A binder for the regulatory protein RecX from Muribaculaceae faces a mixed chemical problem. The site is largely helical and rich in arginine and lysine, with nonpolar side chains lying among the charges, so a partner has to cover greasy surface without burying a charge unpaired.

The target sequence is: MNKKTIKPENALSRLADLCARSEQCSYEVSEKLKKWGISTTDSSRILKTLKEGRYIDDFRYAAAYAADKLRFSGWGKRKIALMLRAKRIPAEHIQHVISNIDPDEYLQQAVTLLKSRCHGTSILKSREETIKIVRFGMQRGFEYDILVKAIKAIEKHAQDS

The starting binder, an 80-residue minibinder with two helices joined by an acidic loop, is: ELFFLDDIGKEILEIEFKIFFKLAAKFVSKHPKNDGDDDDDDDDDDDDDDEDDPFFAAWLLLESLFELEAYRRARRRRRR

Backbone model:
Amino acid sequence: MNKKTIKPENALSRLADLCARSEQCSYEVSEKLKKWGISTTDSSRILKTLKEGRYIDDFRYAAAYAADKLRFSGWGKRKIALMLRAKRIPAEHIQHVISNIDPDEYLQQAVTLLKSRCHGTSILKSREETIKIVRFGMQRGFEYDILVKAIKAIEKHAQDS
Amino acid sequence: ELFFLDDIGKEILEIEFKIFFKLAAKFVSKHPKNDGDDDDDDDDDDDDDDEDDPFFAAWLLLESLFELEAYRRARRRRRR
């Protein structure tokens, strides 16, 4: 079977266009180059060119990824970090991005997530329901201590009603 | 029927480790090496949606359980 082979200059042009439309990370671009049949040597050169032109920036990618997943997918830091590692983002970039998440926003996103799974009653009325909800938050990547804080915040507002 | 938040962490650990070991045992006995070559890791579609890959879900679970255990140890050390 022939792999589809694209000349390196055409691959660079296609990738520059793609990067102009959306953030791309180095690893995913390298995987596209491999699928297109670009040699390892040419792929390294193309990646270098894209990075020098700032079409690719793994830190910028990681920051955009984390903000999007936190705000629109309801992911906690552990899941965001795991997926960034799977994308081969350098550990120092991941640490910087994760540590810069605003703590008040992070707690509020945890609260919002857990509220979306509340039954029509208080989540603290049943031990089993509370365990289910905490497990759900952990599956979304939120740390246990954050989930405990989120539950306490939800309970405080329910008691005010 | 309120319950104490202090006990939830321990019960979650017990539940999730039991599930994790059942999944691990089932995986070992059920997939004896049909992917030993190079040809089964091909569902790597890109957009990387959150719960698609059972490997990442299992890995996240394992990391979360170790974090929970570390949290409980640290909490016990800070109580006086």

All structures and effects on binding described here are computed, not measured. Each design mutates the template, meaning the best binder so far.

## Design 1: Asp7→Glu/Asp50→Arg

Binder Asp7, in the first helix, makes a backbone hydrogen bond with target Arg127, while Asp50, in the loop, only grazes target Met83. The variant is predicted to bind about as strongly as the template, which stays.

Glu7 forms a salt bridge with target Arg127, and Arg50 remains at the fringe. An exposed ion pair competes with water, which may explain why the new bridge adds little.

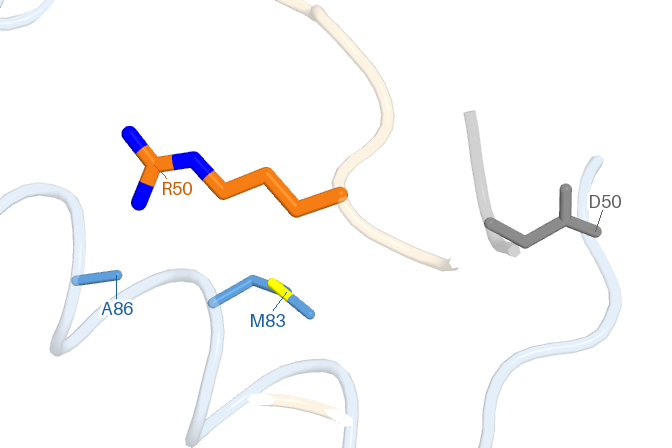
Asp50→Arg near target Met83 and Ala86, with the old binder laid onto the new pose, the old side chain gray, the new one orange and target residues blue. Only one of the repeated predictions is pictured each time, with dashes for its possible hydrogen bonds; some don't hold up in repeat predictions, and the text doesn't count them.

## Design 2: Leu2→Asp/Phe56→Ile

Binder Leu2 brushes target Leu124, and Phe56, in the second helix, rests against target Leu82, Met83 and Ala86. The pair is predicted to be unfavorable for binding and is dropped.

The variant cannot be placed reliably on the target, so no contacts explain the loss or single out either mutation.

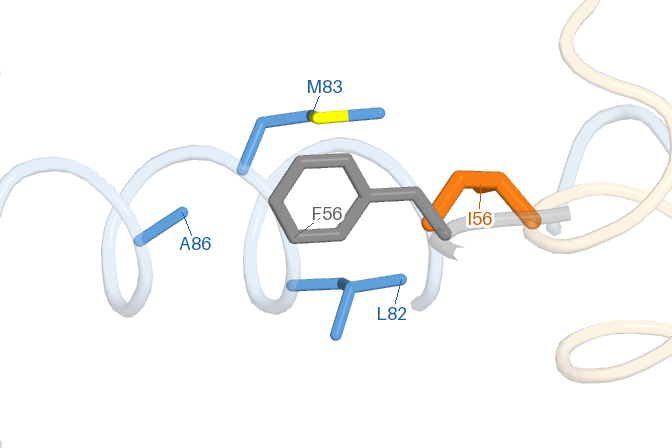
Phe56→Ile beside target Leu82, Met83 and Ala86.

## Design 3: Glu11→Gly/Glu67→Tyr

Binder Glu11 pairs with target Arg127 and touches Ile131. In the second helix, Glu67 lies against target Arg78 and Glu143, near the like charge of Asp145. Of template and variant, the better predicted binder is the template, by far.

No dependable pose emerges. Glycine may loosen the first helix, or tyrosine may be too bulky for its site, but the two effects cannot be separated.

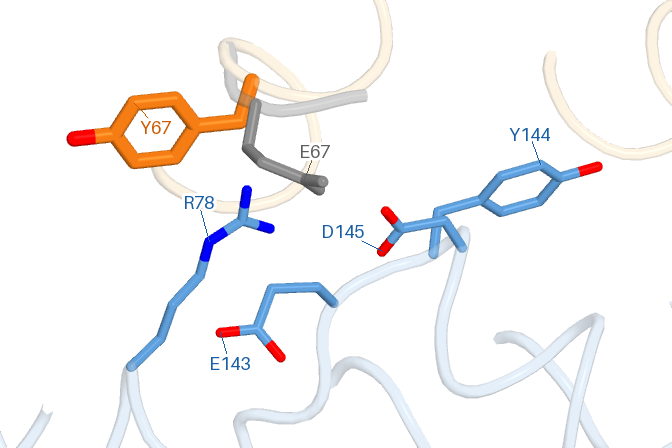
Glu67→Tyr among target Arg78, Glu143, Tyr144 and Asp145.

## Design 4: Ile12→Leu

Binder Ile12, in the first helix, nestles among target Ile131, Val134, Arg135 and Met138. It seems from the prediction that the variant binds far less strongly than the template, so isoleucine stays.

The new pose is uncertain. Since leucine matches isoleucine in size but branches one carbon farther from the backbone, this patch probably selects for shape as well as greasiness.

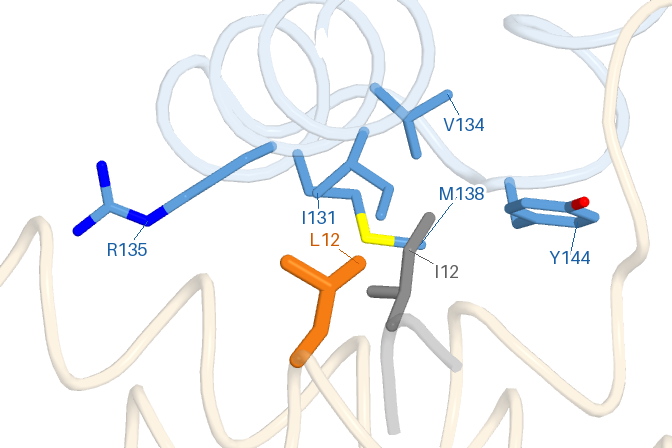
Ile12→Leu among target Ile131, Val134, Arg135 and Met138.

## Design 5: Phe4→Asn/Ser64→Leu

Binder Phe4, in the first helix, has no lasting target contact, and Ser64, in the second, just reaches target Arg78 and Met138. The pair is computed to be unfavorable and is set aside.

Leucine might crowd a space that suits serine, but without a trustworthy pose, the loss of Phe4 could equally be responsible.

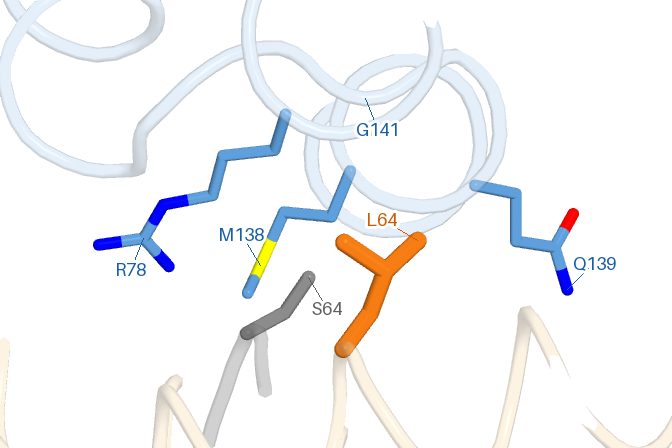
Ser64→Leu near target Arg78, Met138, Gln139 and Gly141.

## Design 6: Leu5→Trp

Binder Leu5, early in the first helix, leans on target Val148. Of the two, the better predicted binder is the variant, which becomes the template.

Trp5 spans target Leu124, Thr130, Val148 and Ile151 and makes a backbone hydrogen bond with Tyr144. The broad indole ring likely covers nonpolar surface that leucine cannot reach. Elsewhere, binder Glu1 and Asp7 gain salt bridges to target Lys152 and Arg127, respectively.

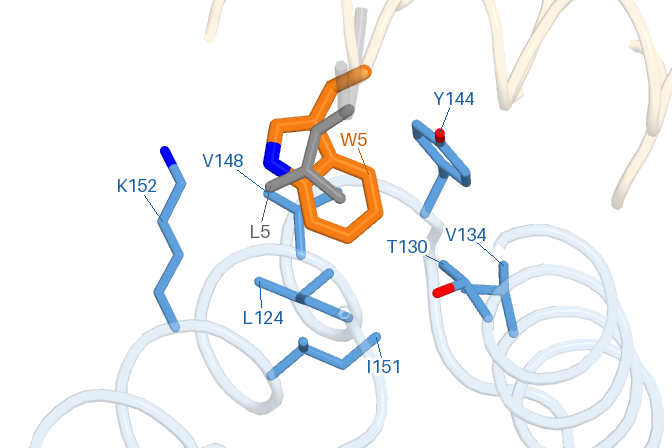
Leu5→Trp among target Leu124, Thr130, Tyr144, Val148 and Ile151.

## Design 7: Ser64→Lys/Tyr71→Phe

Binder Ser64 lightly touches target Arg78 and Met138, while Tyr71, two turns along, lies on target Tyr144 and Asp145. The variant is expected to bind less strongly than the template and is discarded.

Lys64 presses on target Met138, Phe71 keeps only target Tyr144, and binder Leu60 loses target Gly141. A long cation near target Arg78 is a plausible cost, though this pair does not isolate it.

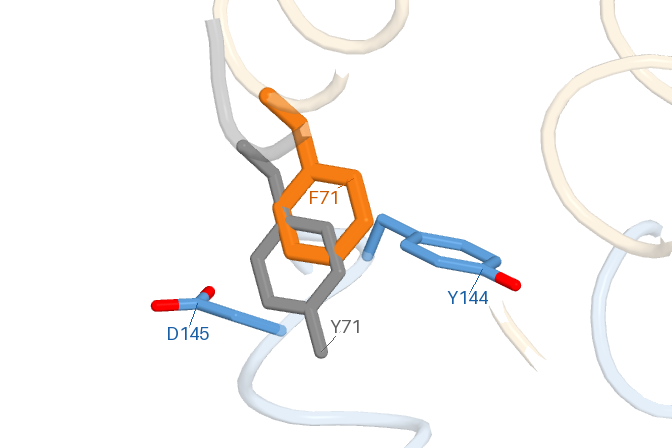
Tyr71→Phe beside target Tyr144 and Asp145.

## Design 8: Ile12→Leu/Ser64→Lys

Binder Ile12 still sits against target Ile131, Val134, Arg135 and Met138, and Ser64 skims target Arg78 and Met138. The combination is predicted to be strongly unfavorable, and the template stands.

No reliable pose is found. Leu12 was very costly alone and could account for this result, even with Trp5 present.

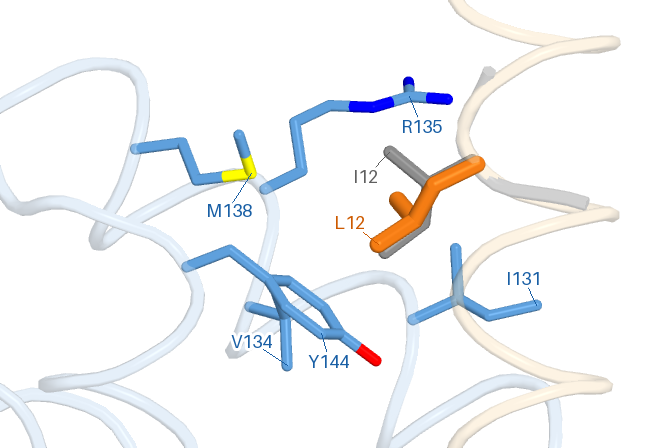
Ile12→Leu with target Ile131, Val134, Arg135, Met138 and Tyr144.

## Design 9: Glu16→Ala/Asp47→Asn

Binder Glu16, in the first helix, lies along target Arg135 and forms a salt bridge with it, whereas Asp47 in the loop has no steady partner. Of the two designs, the template is by far the better predicted binder.

The variant's placement is unresolved. Losing the salt bridge is the likelier cause, although both mutations remove negative charge from a binder facing a basic site.

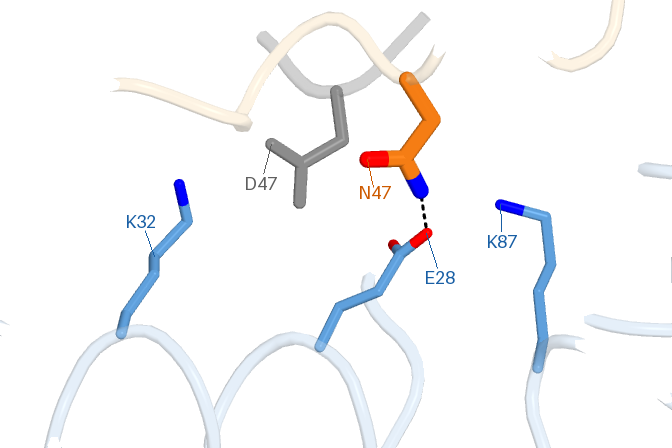
Asp47→Asn with target Glu28, Lys32 and Lys87.

## Design 10: Glu11→Ala/Asp49→Tyr

Binder Glu11 bridges to target Arg127 and touches Ile131. In the loop, Asp49 pairs with target Lys69 and Lys87, hydrogen-bonds to Tyr65 and contacts Trp75. As modelled, the variant seems to bind about as strongly as the template, which is retained.

Ala11 still touches target Ile131, and Tyr49 settles against target Ala86 and Lys87. The lost salt bridges appear dispensable, unless the new packing offsets them.

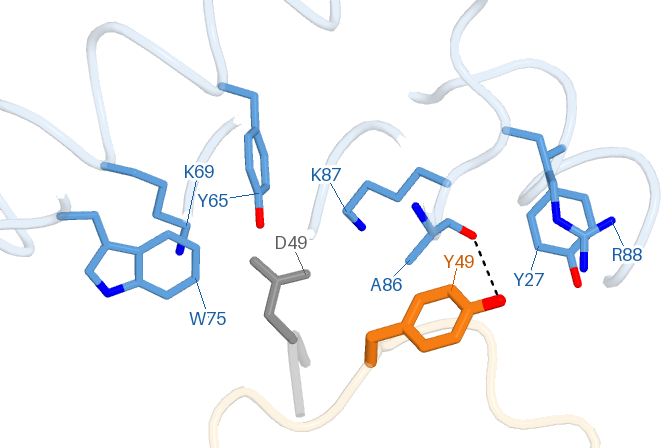
Asp49→Tyr near target Tyr65, Lys69, Trp75, Ala86 and Lys87.

## Design 11: Gly9→Ala/Leu60→Phe

Binder Gly9, in the first helix, makes a backbone hydrogen bond with target Tyr144. Leu60, in the second, contacts target Arg78, Lys79 and Gly141. The pair is predicted to be favorable, and both mutations join the template.

Ala9 keeps the bond and adds packing against target Tyr144. Phe60 extends to target Leu82 and Gln139, and both it and binder Ser64 gain hydrogen bonds to target Arg78, Phe60 through backbone. Fuller packing and alanine's preference for helices may both contribute.

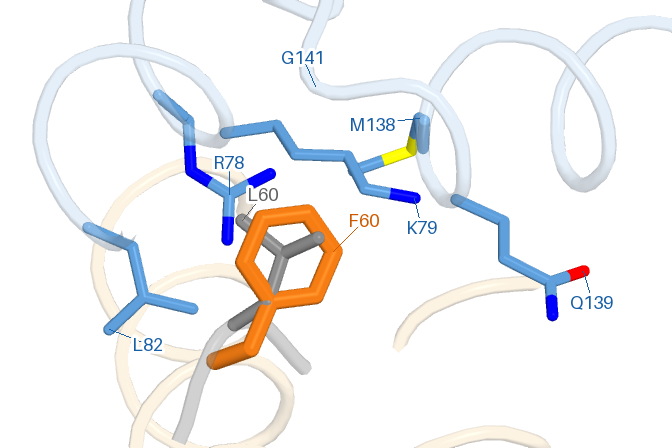
Leu60→Phe among target Arg78, Lys79, Leu82, Gln139 and Gly141.

## Design 12: Trp59→Ala/Glu67→Asp

In the binder's second helix, Trp59 only grazes target Leu82 and Arg85, and Glu67 rests on target Glu143. The better predicted binder of the two is the variant, so both mutations are carried forward.

Ala59 fits against target Leu82. Asp67 contacts target Arg78 and Glu143 and hydrogen-bonds to the backbone of Tyr144. The shorter acid probably positions its carboxylate better, though removing an underused tryptophan may also help.

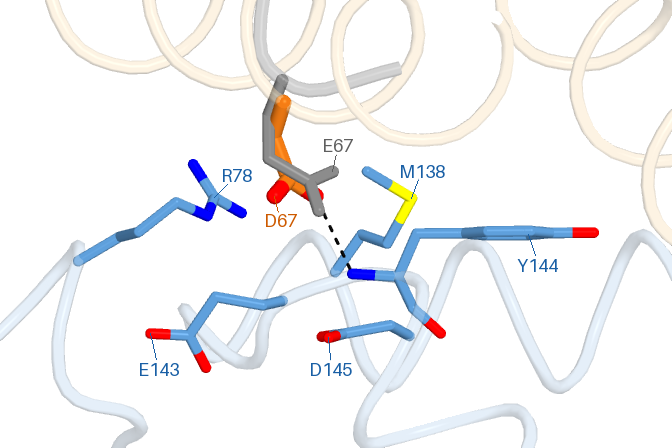
Glu67→Asp beside target Arg78, Glu143 and Tyr144.

## Design 13: Ser29→Ala/Phe56→Ile

Binder Ser29, in the first helix, makes no stable target contact, and Phe56 covers target Leu82 and Met83. The variant is predicted to bind about as strongly as the template and is not adopted.

Ala29 stays free of the target, and Ile56 covers the same two residues as phenylalanine. In this template, an aromatic ring seems unnecessary there.

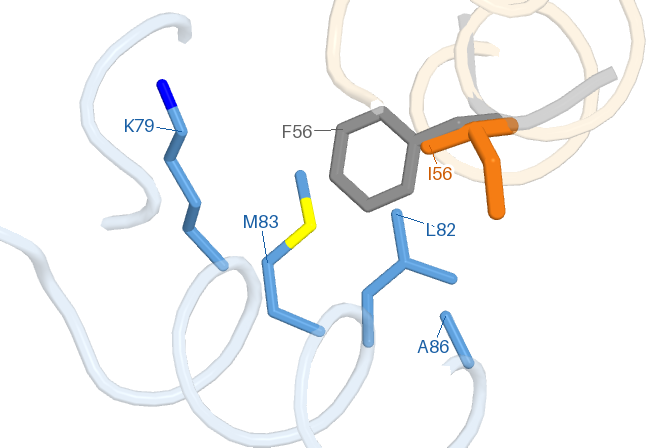
Phe56→Ile near target Lys79, Leu82, Met83 and Ala86.

## Design 14: Leu2→Asp/Ile15→Glu

Binder Leu2 now has no persistent partner, while Ile15, in the first helix, leans on target Arg135. The pair is computed to be neutral for binding, leaving the template unchanged.

Asp2 finds no partner, and Glu15 scarcely reaches target Arg135: a nearby opposite charge does not guarantee a salt bridge. Both mutations of design 2 have now been tolerated separately, so that loss may reflect their combination or the earlier template.

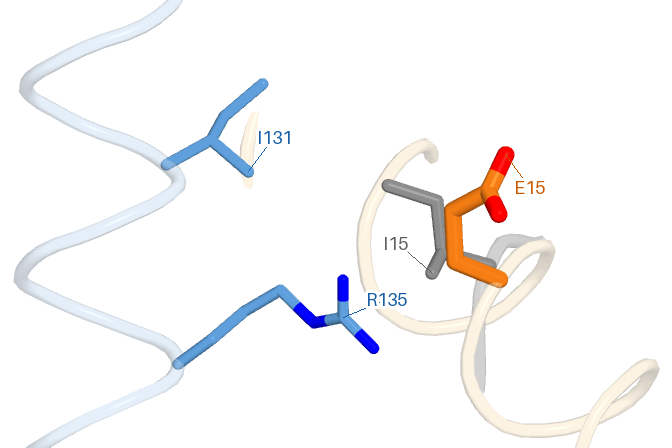
Ile15→Glu near target Ile131 and Arg135.

## Design 15: Glu63→Ile/Tyr71→Phe

In the binder's second helix, Glu63 forms a salt bridge with target Arg85, and Tyr71 lies on target Tyr144 and Asp145. Between template and variant, the prediction favors the template by a wide margin.

Phe71 keeps both contacts. Ile63 trades the salt bridge for packing against target Arg78 and Leu82, and binder Ser64 loses its hydrogen bond to that arginine. These polar losses probably outweigh the gains, which include a bridge from binder Asp67 to target Arg78.

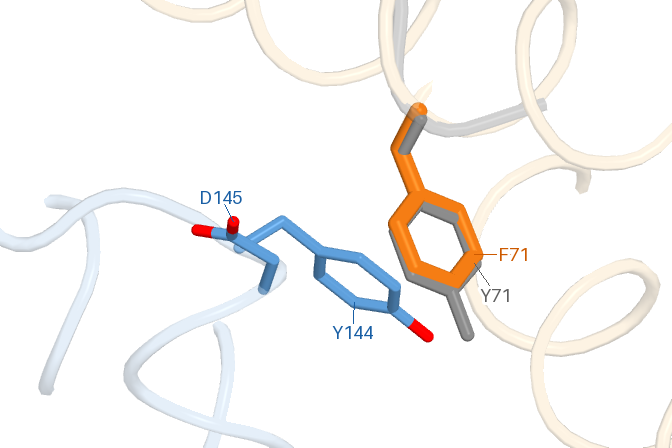
Tyr71→Phe next to target Tyr144 and Asp145.

## Design 16: Asp7→Ser/Tyr71→Phe

Binder Asp7 now only brushes target Arg127, and Tyr71 contacts target Tyr144 and Asp145. The variant is expected to bind about as strongly as the template, which stays.

Ser7 hydrogen-bonds to target Arg127, and Phe71 preserves the ring's contacts. Unless serine masks a cost, the tyrosine hydroxyl matters little, which points to Ile63 in design 15 and Lys64 in design 7 as the harmful residues.

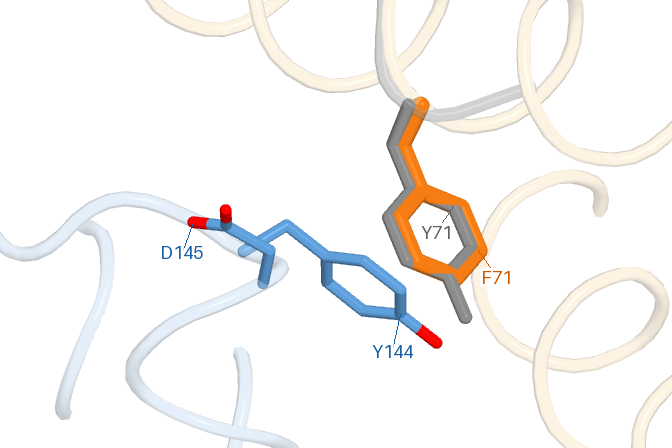
Tyr71→Phe with target Tyr144 and Asp145.

## Design 17: Ala74→Arg

Binder Ala74, late in the second helix, has no regular contact with the target. The mutation is predicted to be neutral and is not kept.

Arg74 forms a salt bridge with target Asp145. At the rim of the interface, the attraction may only just repay the cost of desolvating and ordering a flexible side chain.

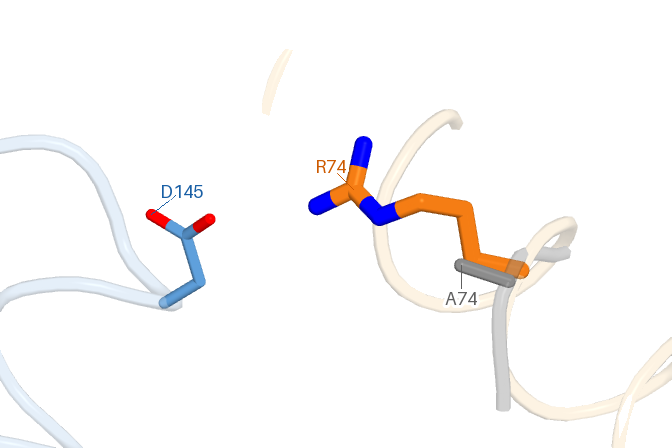
Ala74→Arg beside target Asp145.

## What the predictions favor

The best design is design 12, which carries Leu5→Trp/Gly9→Ala/Trp59→Ala/Leu60→Phe/Glu67→Asp. It is predicted to bind far better than the starting binder, with a confidently modelled interface.

Its sequence is: ELFFWDDIAKEILEIEFKIFFKLAAKFVSKHPKNDGDDDDDDDDDDDDDDEDDPFFAAAFLLESLFDLEAYRRARRRRRR

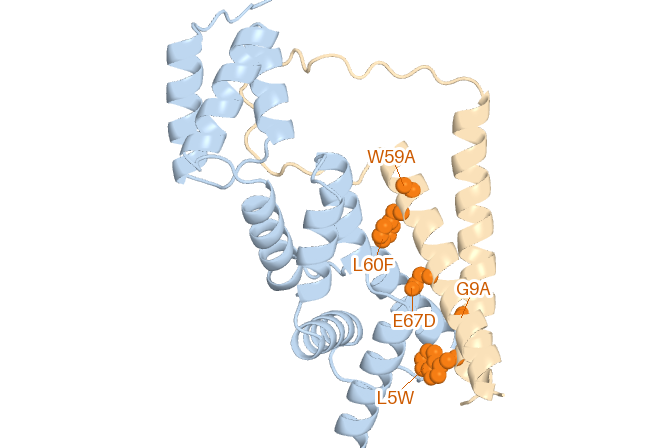
The final complex, with the target pale blue, the binder pale orange and side chains that differ from the start as orange spheres.

On the binder's first helix, the predictions favor closely fitted nonpolar side chains. The clearest cases, each tested alone, are tryptophan at position 5, across target Leu124, Thr130, Val148 and Ile151, and isoleucine at 12, against target Ile131, Val134 and Arg135. Alanine at 9, on target Tyr144, is favored together with phenylalanine at 60, which lies along target Arg78, Lys79 and Leu82. Likewise, a small residue at 59 is favored together with a short acid at 67 that reaches the backbone of target Tyr144.

Around this core, paired mutations suggest keeping the binder's acids at 16 and 63, opposite target Arg135 and Arg85, and a small hydrogen-bonding residue at 64, beside target Arg78. Binder position 56 appears to accept phenylalanine or isoleucine in the improved template, and 71 either tyrosine or phenylalanine.

The predictions argue against leucine at 12 and, less certainly, against bulky residues at 64, removal of the acid at 16 or 63, and glycine at 11 combined with tyrosine at 67. Extra salt bridges at the rim, from binder positions 7 or 74, bring no clear predicted gain.